# Side-chain replacements in a nanobody against a DUF4440 protein

The target is a DUF4440 domain-containing protein from Bacteroidota.

Target sequence: MNSQELIELTKDLIYHATHFDVPYVKEIYADKFLIANVDKDGGVETLNKEQLVAFVQGNKNANIAPLSTKTEFHYAICDENMGMVVITRELELNGKPSRKFLTVIWENISGKWQVVKESSIVRD

Starting nanobody, numbered sequentially rather than by an antibody scheme: QLQLVESGGGLVQAGGSLRLSCTASGSSNIMGWFRQGPGKEREFVAVILWSDGTTYYVDSVKGRFTISRDNAKNTLYLQMNSLKSEDTAVYYCAAGDPESFSYDYWGKGTRVTVSS

Co-folded model of the target and the binder:
Amino acid sequence: MNSQELIELTKDLIYHATHFDVPYVKEIYADKFLIANVDKDGGVETLNKEQLVAFVQGNKNANIAPLSTKTEFHYAICDENMGMVVITRELELNGKPSRKFLTVIWENISGKWQVVKESSIVRD
Amino acid sequence: QLQLVESGGGLVQAGGSLRLSCTASGSSNIMGWFRQGPGKEREFVAVILWSDGTTYYVDSVKGRFTISRDNAKNTLYLQMNSLKSEDTAVYYCAAGDPESFSYDYWGKGTRVTVSS
Repeated sequence: MNSQELIELTKDLIYHATHFDVPYVKEIYADKFLIANVDKDGGVETLNKEQLVAFVQGNKNANIAPLSTKTEFHYAICDENMGMVVITRELELNGKPSRKFLTVIWENISGKWQVVKESSIVRD
Repeated sequence: QLQLVESGGGLVQAGGSLRLSCTASGSSNIMGWFRQGPGKEREFVAVILWSDGTTYYVDSVKGRFTISRDNAKNTLYLQMNSLKSEDTAVYYCAAGDPESFSYDYWGKGTRVTVSS
């Protein structure tokens, strides 16, 4: 695994998550997964794997059209065991354009690369 | 813009019960309850998938709290039984935005105080 391969893996994650591919999300996210969502006032809410899968399943069941895949990649680094990718996703919140900055932490778990942590913050 | 209005908070003795309501101005695919106790960060309590009714709870409330919904009224409920002093908090209704994997819509909250 090199940083370019990790970028391509993260592009695949974004595509499948935005298209509500529940089987893919269940496999690629580690059981220990946690995301910390930070709002603009510094408030934090966390989601685990079950809650993330619930979001993806809920959107699929509601027949929501695929979300935007528009993503800017800022940084990627990895070694044989761990990787980090820093991105900005463009999305729409409350009917208005918004940007979400995310850090995605990957781990090689028994020969399988999985997402183990995410941190996000919304910017104006 | 989705608007959320909580009600049903109040003062209750330990071991007692209380039912919170949250009326939504529209639908969302995922809704839930969060709470913020004195001097603490806001924490997840319970969530329900609107489409199929699947629920998830924080461990500290499992078996005591029940989240439910009334789709016809766009209303979310939290039945709180066997209340403890540590359940004292402002309780917030929240809804997920389909464009994000986070809770982007929040009510103003309703206060629950559990006395010993």

All structures and outcomes described here are computed predictions, not experimental measurements.

## Asp52Glu and Phe101Asp

Together, Asp52Glu and Phe101Asp sharply lower predicted affinity. In the starting design, which serves as the parent, binder Phe101 lies against target Ala17, Leu52, Phe55, Val56 and Leu67, while binder Asp52 only grazes target Asn61. The variant cannot be placed reliably on the target. Putting a carboxylate among those hydrophobic residues is probably more costly than lengthening residue 52, though the effects are not separated. The parent stays.

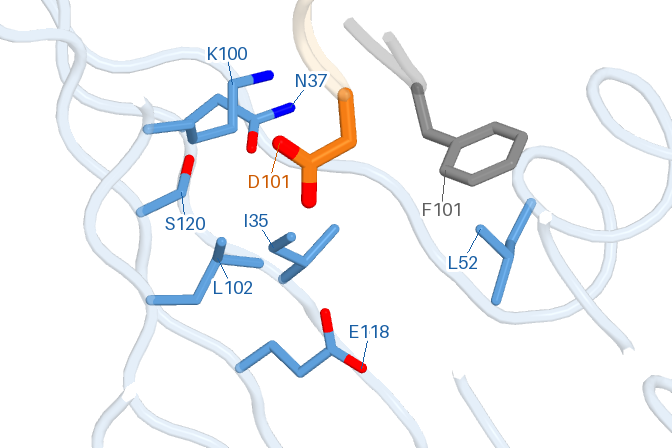
Phe101Asp overlaid on the parent's pose near target Asn37, Leu52 and Lys100, with the old side chain gray, the new one orange and target residues blue. The close-ups each come from a single predicted structure, whose polar contacts are dashed; the text follows the consensus of the predictions, so the two can differ.

## Ile30Val and Ser51Val

For the Ile30Val and Ser51Val variant, the predicted verdict is a much improved binder. Binder residue 30 loses a carbon but still rests on target Phe55. Binder Ser51 scarcely reaches target Asn61, whereas Val51 fits against both Asn61 and Ala62. The branched, nonpolar side chain plausibly covers this end of a target helix better, although either replacement may contribute. This variant becomes the parent.

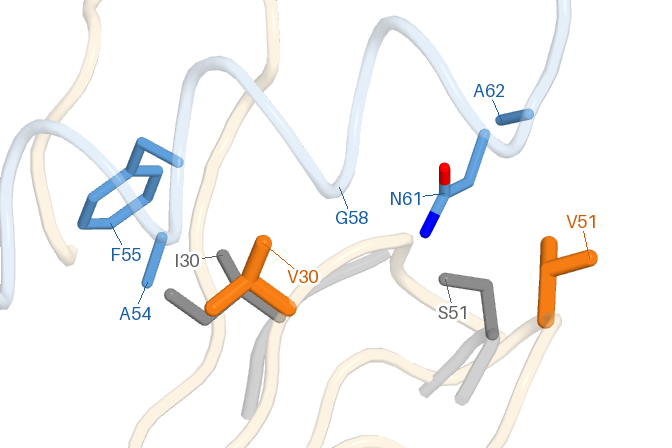
Ile30Val and Ser51Val beside target Phe55, Asn61 and Ala62.

## Leu49Phe and Pro98Gln

Leu49Phe with Pro98Gln is expected to leave the nanobody far less able to bind. In the parent, Leu49 meets a target helix at Ala54, Gln57 and Gly58, and Pro98 touches target Ile64. No dependable binding arrangement emerges for the variant. A phenyl ring may crowd the helix, while losing proline may loosen the binder's third antigen-binding loop. Neither replacement is kept.

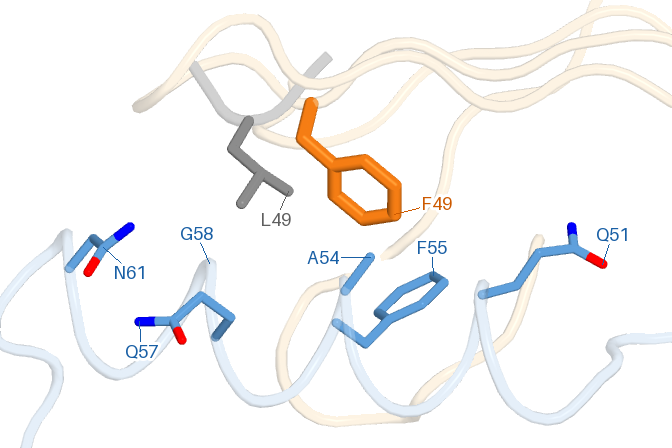
Leu49Phe facing target Ala54, Gln57 and Gly58.

## Leu49Phe and Tyr103Trp

Computationally, the binder carrying Leu49Phe and Tyr103Trp binds very unfavorably compared with the parent. Binder Leu49 normally lies along the target helix, and binder Tyr103 leans on target Leu47 and Phe55. Both replacements add bulk where the surfaces already meet, so crowding is a reasonable inference, but the variant's position is too uncertain to confirm it. The parent is retained.

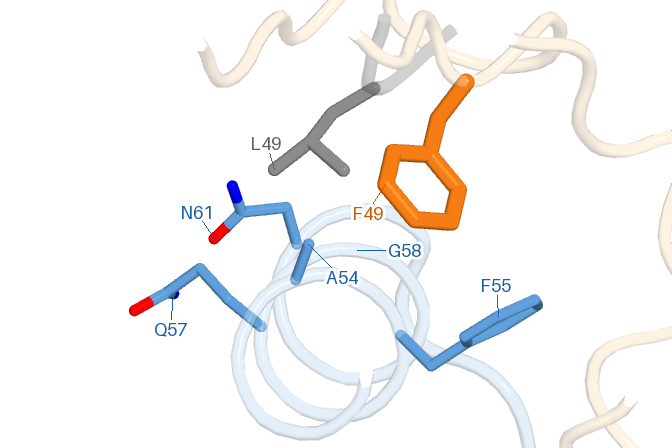
Leu49Phe with target Ala54, Phe55, Gln57 and Gly58.

## Tyr56Lys and Glu99Asn

Set against the parent, the Tyr56Lys and Glu99Asn variant is predicted to bind much more tightly. Binder Tyr56 touches target Glu50 and Ala54; lysine gives up Ala54 but stays against Glu50 and forms a salt bridge with it.

At binder position 99, asparagine keeps the contacts with target Leu67 and Glu92 and adds a hydrogen bond to the Glu92 backbone. It loses the contact with target Leu91 and a backbone hydrogen bond to target Arg89. Nearby, binder Phe101 regains contact with target Phe55.

Both replacements appear to suit acidic sites, since one brings a positive charge to a glutamate and the other removes a negative charge beside another. Their individual shares are unknown, and both pass into the new parent.

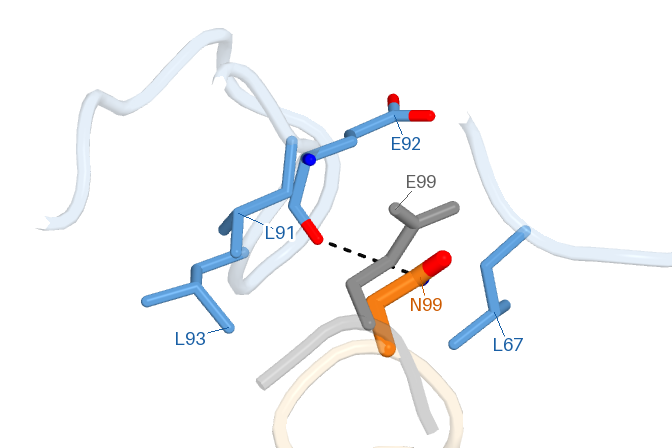
Glu99Asn among target Leu67, Leu91, Glu92 and Leu93.

## Ser102Met and Tyr103Met

Ser102Met and Tyr103Met cause a steep fall in predicted affinity. In the parent, Ser102 just brushes target Asn37, Leu47 and Phe55, and Tyr103 sits against the latter two. The variant has no convincing fit to the target. A light contact need not mean spare room: methionine may be too long at 102 and too flexible to stand in for the ring at 103. Both are discarded.

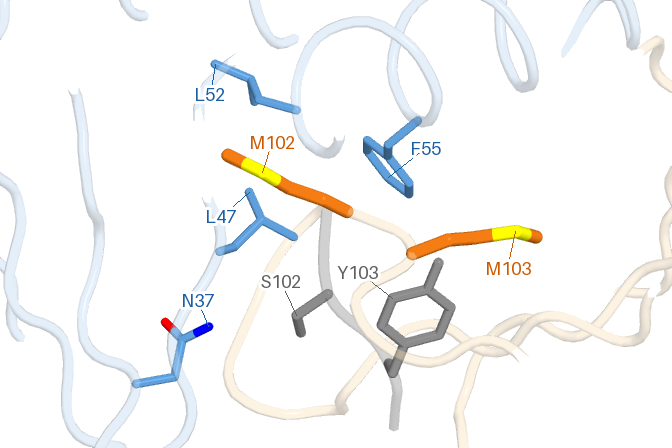
Ser102Met and Tyr103Met near target Asn37, Leu47, Leu52 and Phe55.

## Phe101Met and Tyr105Arg

The computed verdict on Phe101Met with Tyr105Arg is a severely impaired binder. Binder Met101 still reaches target Ala17, Phe20, Phe55 and Val56, but loses the ring's contacts with Leu52 and Leu67. Binder Arg105 only skims target Asn94, against which tyrosine rests. Less complete packing at both sites may explain the decline, despite an added contact between binder Pro98 and target Ile64. The parent is unchanged.

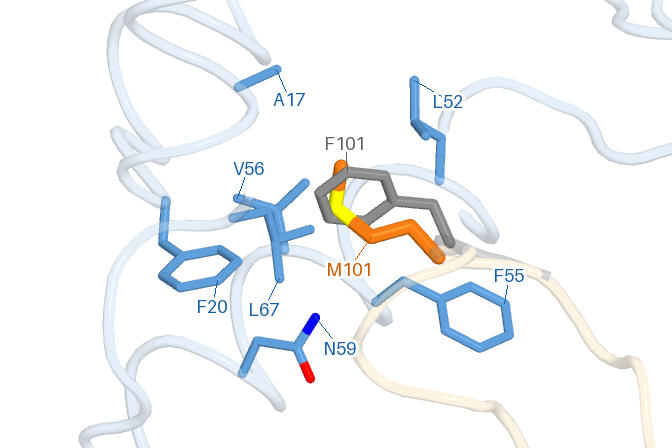
Phe101Met amid target Ala17, Phe20, Leu52, Phe55, Val56 and Leu67.

## Val30Glu and Ser102Asn

Val30Glu and Ser102Asn are expected to leave the binder much less able to hold the target. Binder Val30 presents a nonpolar surface to target Phe55, which binder Ser102 also lightly touches. Glutamate would bring a charge to that ring, and asparagine a larger polar group, probably with little compensation for shedding water. The variant yields no trustworthy complex in which to check this, and it is dropped.

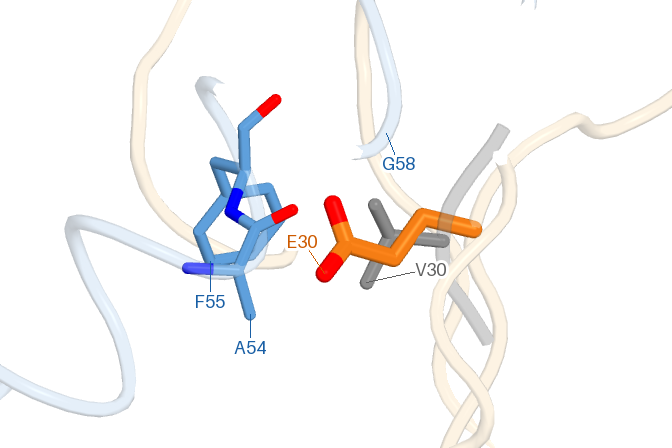
Val30Glu superimposed on the parent's pose, beside target Ala54, Phe55 and Gly58.

## Val51Ser and Phe101Leu

In the calculations, the binder carrying Val51Ser and Phe101Leu compares very poorly with the parent. Its placement is unresolved, so only the parent's contacts offer clues. Serine presumably gives up the close fit of binder Val51 on target Asn61 and Ala62. Leucine remains hydrophobic but may be too small to span the target patch around binder Phe101. Neither is carried forward.

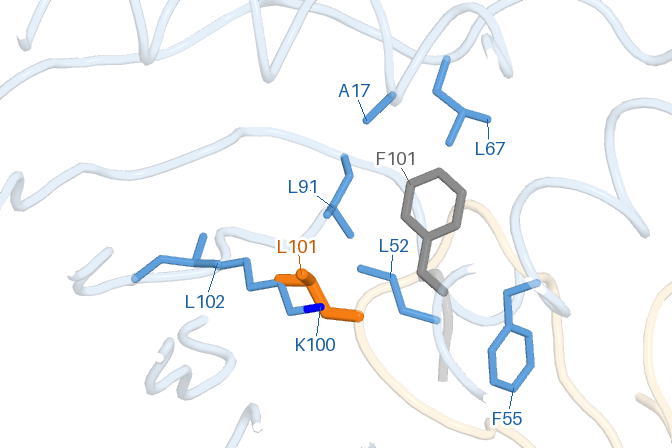
Phe101Leu laid onto the parent's pose, with target Ala17, Leu52, Phe55 and Leu67.

## Asp97Glu and Asn99Gln

Relative to the parent, the Asp97Glu and Asn99Gln variant is predicted to bind far more weakly. Binder Asp97 touches target Leu93 and hydrogen-bonds to the backbone of target Asn94, while binder Asn99 bonds to the backbone of target Glu92. Each replacement preserves the functional group but adds a methylene. Hydrogen bonds depend on distance and angle, so the longer side chains may overshoot, although no reliable structure shows this. The parent stands.

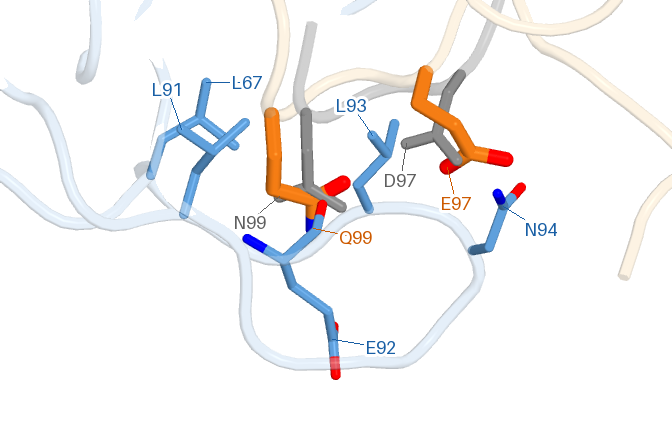
Asp97Glu and Asn99Gln alongside target Leu67, Glu92, Leu93 and Asn94.

## Pro98Val and Phe101Leu

Combining Pro98Val with Phe101Leu greatly reduces modelled affinity. The parent's Pro98 makes a backbone hydrogen bond to target Asn59, and its ring may help shape the loop that presents Phe101 to the hydrophobic patch. Valine could relax that shape just as leucine reduces the surface available for contact. The variant finds no well-defined position and is set aside.

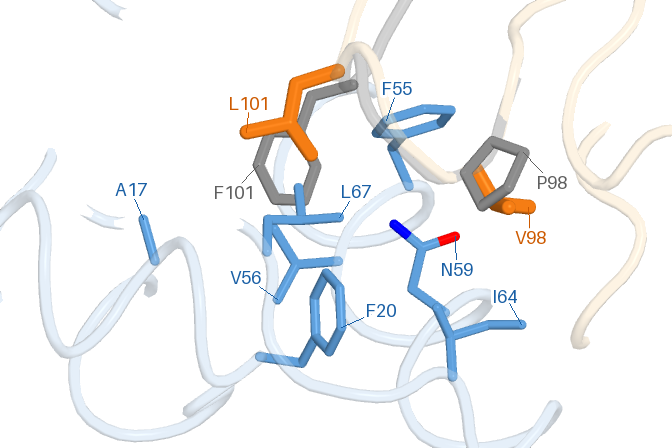
Pro98Val and Phe101Leu near target Phe20, Phe55, Asn59 and Ile64.

## Asp52Leu and Tyr103Phe

With Asp52Leu and Tyr103Phe, the prediction is a greatly impaired binder. Binder Asp52 hydrogen-bonds to target Asn61 in this parent, which a leucine side chain cannot do. Phenylalanine at binder position 103 keeps the ring that meets target Leu47 and Phe55 but lacks the hydroxyl. Either polar group could matter, and the variant's uncertain geometry does not reveal which. Neither replacement is adopted.

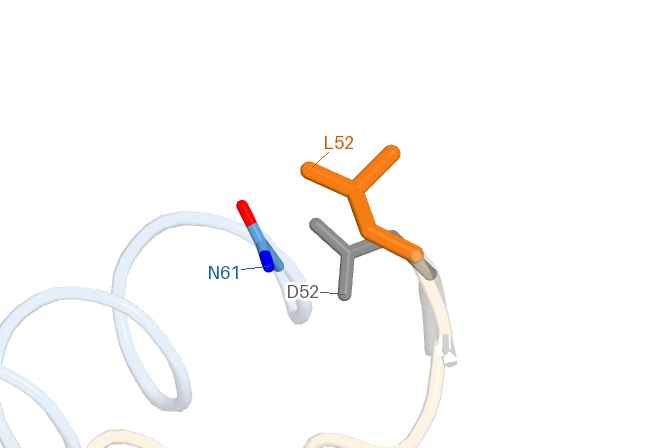
Asp52Leu overlaid on the parent's pose next to target Asn61.

## Phe101Glu and Tyr105Leu

The Phe101Glu and Tyr105Leu variant is expected to be far less capable of binding. As with aspartate earlier, a charge replaces the binder ring that sits among nonpolar target residues, and no credible complex results. Burying that charge is probably costly, and leucine may also cover target Asn94 less well than binder Tyr105 does. The parent is kept.

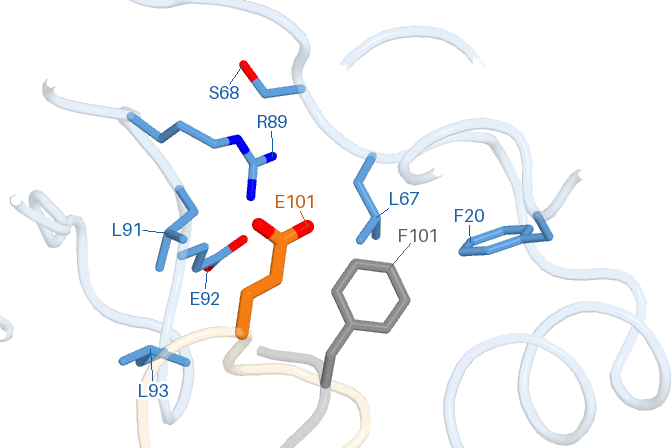
Phe101Glu placed on the parent's pose, with target Phe20, Leu67, Arg89 and Leu91.

## Val51Ser and Lys56Tyr

Computationally, the binder carrying Val51Ser and Lys56Tyr binds much less favorably than the parent. Both restore starting residues. Binder Ser51 makes only glancing contact with target Asn61 and Ala62, and binder Tyr56 recovers target Ala54 but forfeits the salt bridge to Glu50.

The effects spread. Binder Arg42 loses its salt bridge to target Glu45, binder Ser100 its backbone hydrogen bond to target Lys100, and binder Phe101 its contact with target Phe55, although binder Pro98 picks up target Ile64. This supports Val51 and Lys56 as a pair, and both remain.

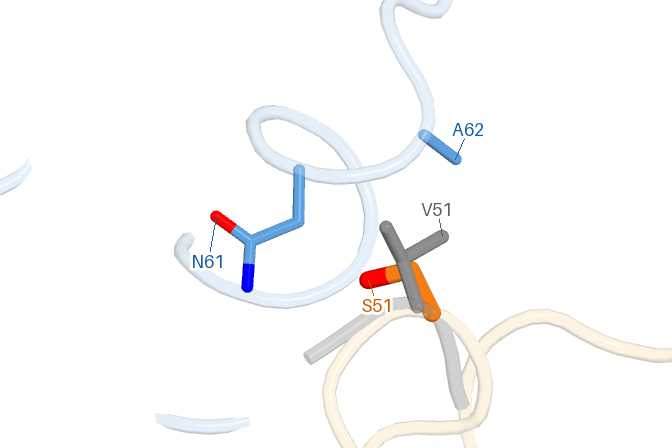
Val51Ser opposite target Asn61 and Ala62.

## Lys56Glu and Tyr103Met

Against the parent, the Lys56Glu and Tyr103Met variant shows much weaker predicted binding. Reversing the charge at binder position 56 would likely turn the salt bridge with target Glu50 into a repulsion. Methionine also removes the binder ring that lies on target Leu47 and Phe55. The new contacts cannot be assigned with confidence, and the variant is not retained.

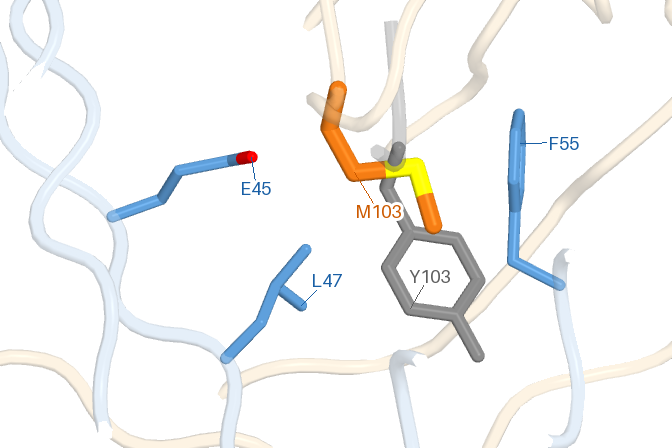
Tyr103Met near target Glu45, Leu47 and Phe55.

## Val30Leu and Phe101Tyr

Val30Leu and Phe101Tyr lower predicted affinity by a wide margin. Binder Val30 and Phe101 both contact target Phe55 in the parent. Leucine changes the size and branching of the first, and tyrosine adds a hydroxyl that may lack a partner in the nonpolar surroundings of the second. With no settled orientation for the variant, these explanations are tentative. The parent stays.

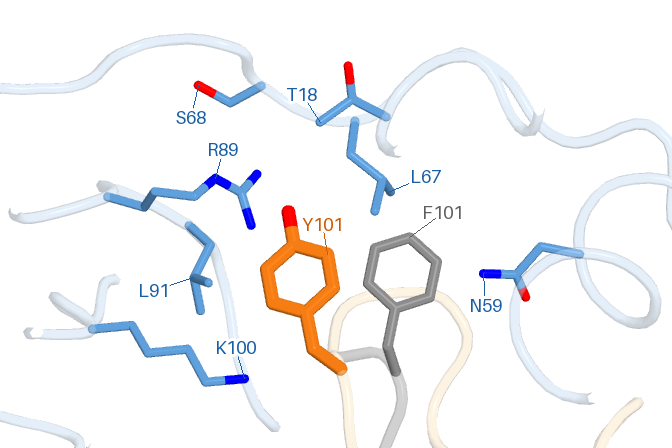
Phe101Tyr superimposed on the parent's pose, near target Thr18, Leu67, Ser68 and Arg89.

## What the predictions favor

The best design carries Ile30Val, Ser51Val, Tyr56Lys and Glu99Asn. It is predicted to bind far better than the starting nanobody, and its interface is modelled with confidence.

Final sequence: QLQLVESGGGLVQAGGSLRLSCTASGSSNVMGWFRQGPGKEREFVAVILWVDGTTKYVDSVKGRFTISRDNAKNTLYLQMNSLKSEDTAVYYCAAGDPNSFSYDYWGKGTRVTVSS

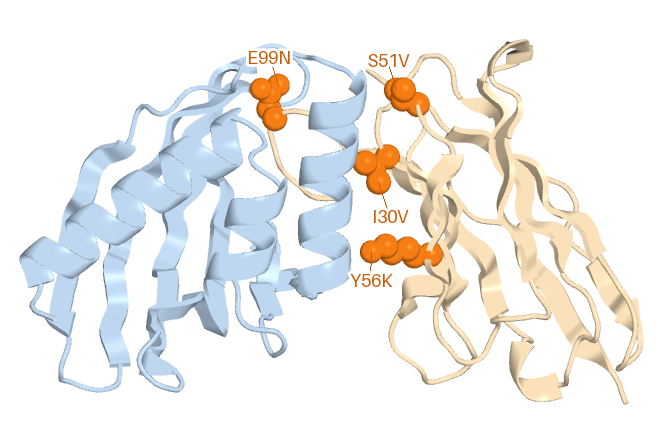
The final complex, with the target pale blue, the binder pale orange and the side chains that differ from the start as orange spheres.

The predictions favor a closely fitted hydrophobic center, with binder Phe101 in the target's nonpolar patch, Tyr103 and Val30 against target Phe55, and Leu49 and Val51 along the target helix. Around it they favor a positive side chain at binder position 56 for target Glu50, a neutral amide at 99 for the backbone of target Glu92, and short hydrogen-bonding groups at 52 and 97. Binder Pro98 and Tyr105 also stay in place.

They disfavor variants that put charge into the hydrophobic center, place acids beside target glutamates, add bulk at 49 or 102, lengthen residues 97 and 99, or exchange the rings at 101 and 103, even for similar side chains. Because every replacement comes with a partner, these preferences are inferred from pairs rather than established for single positions.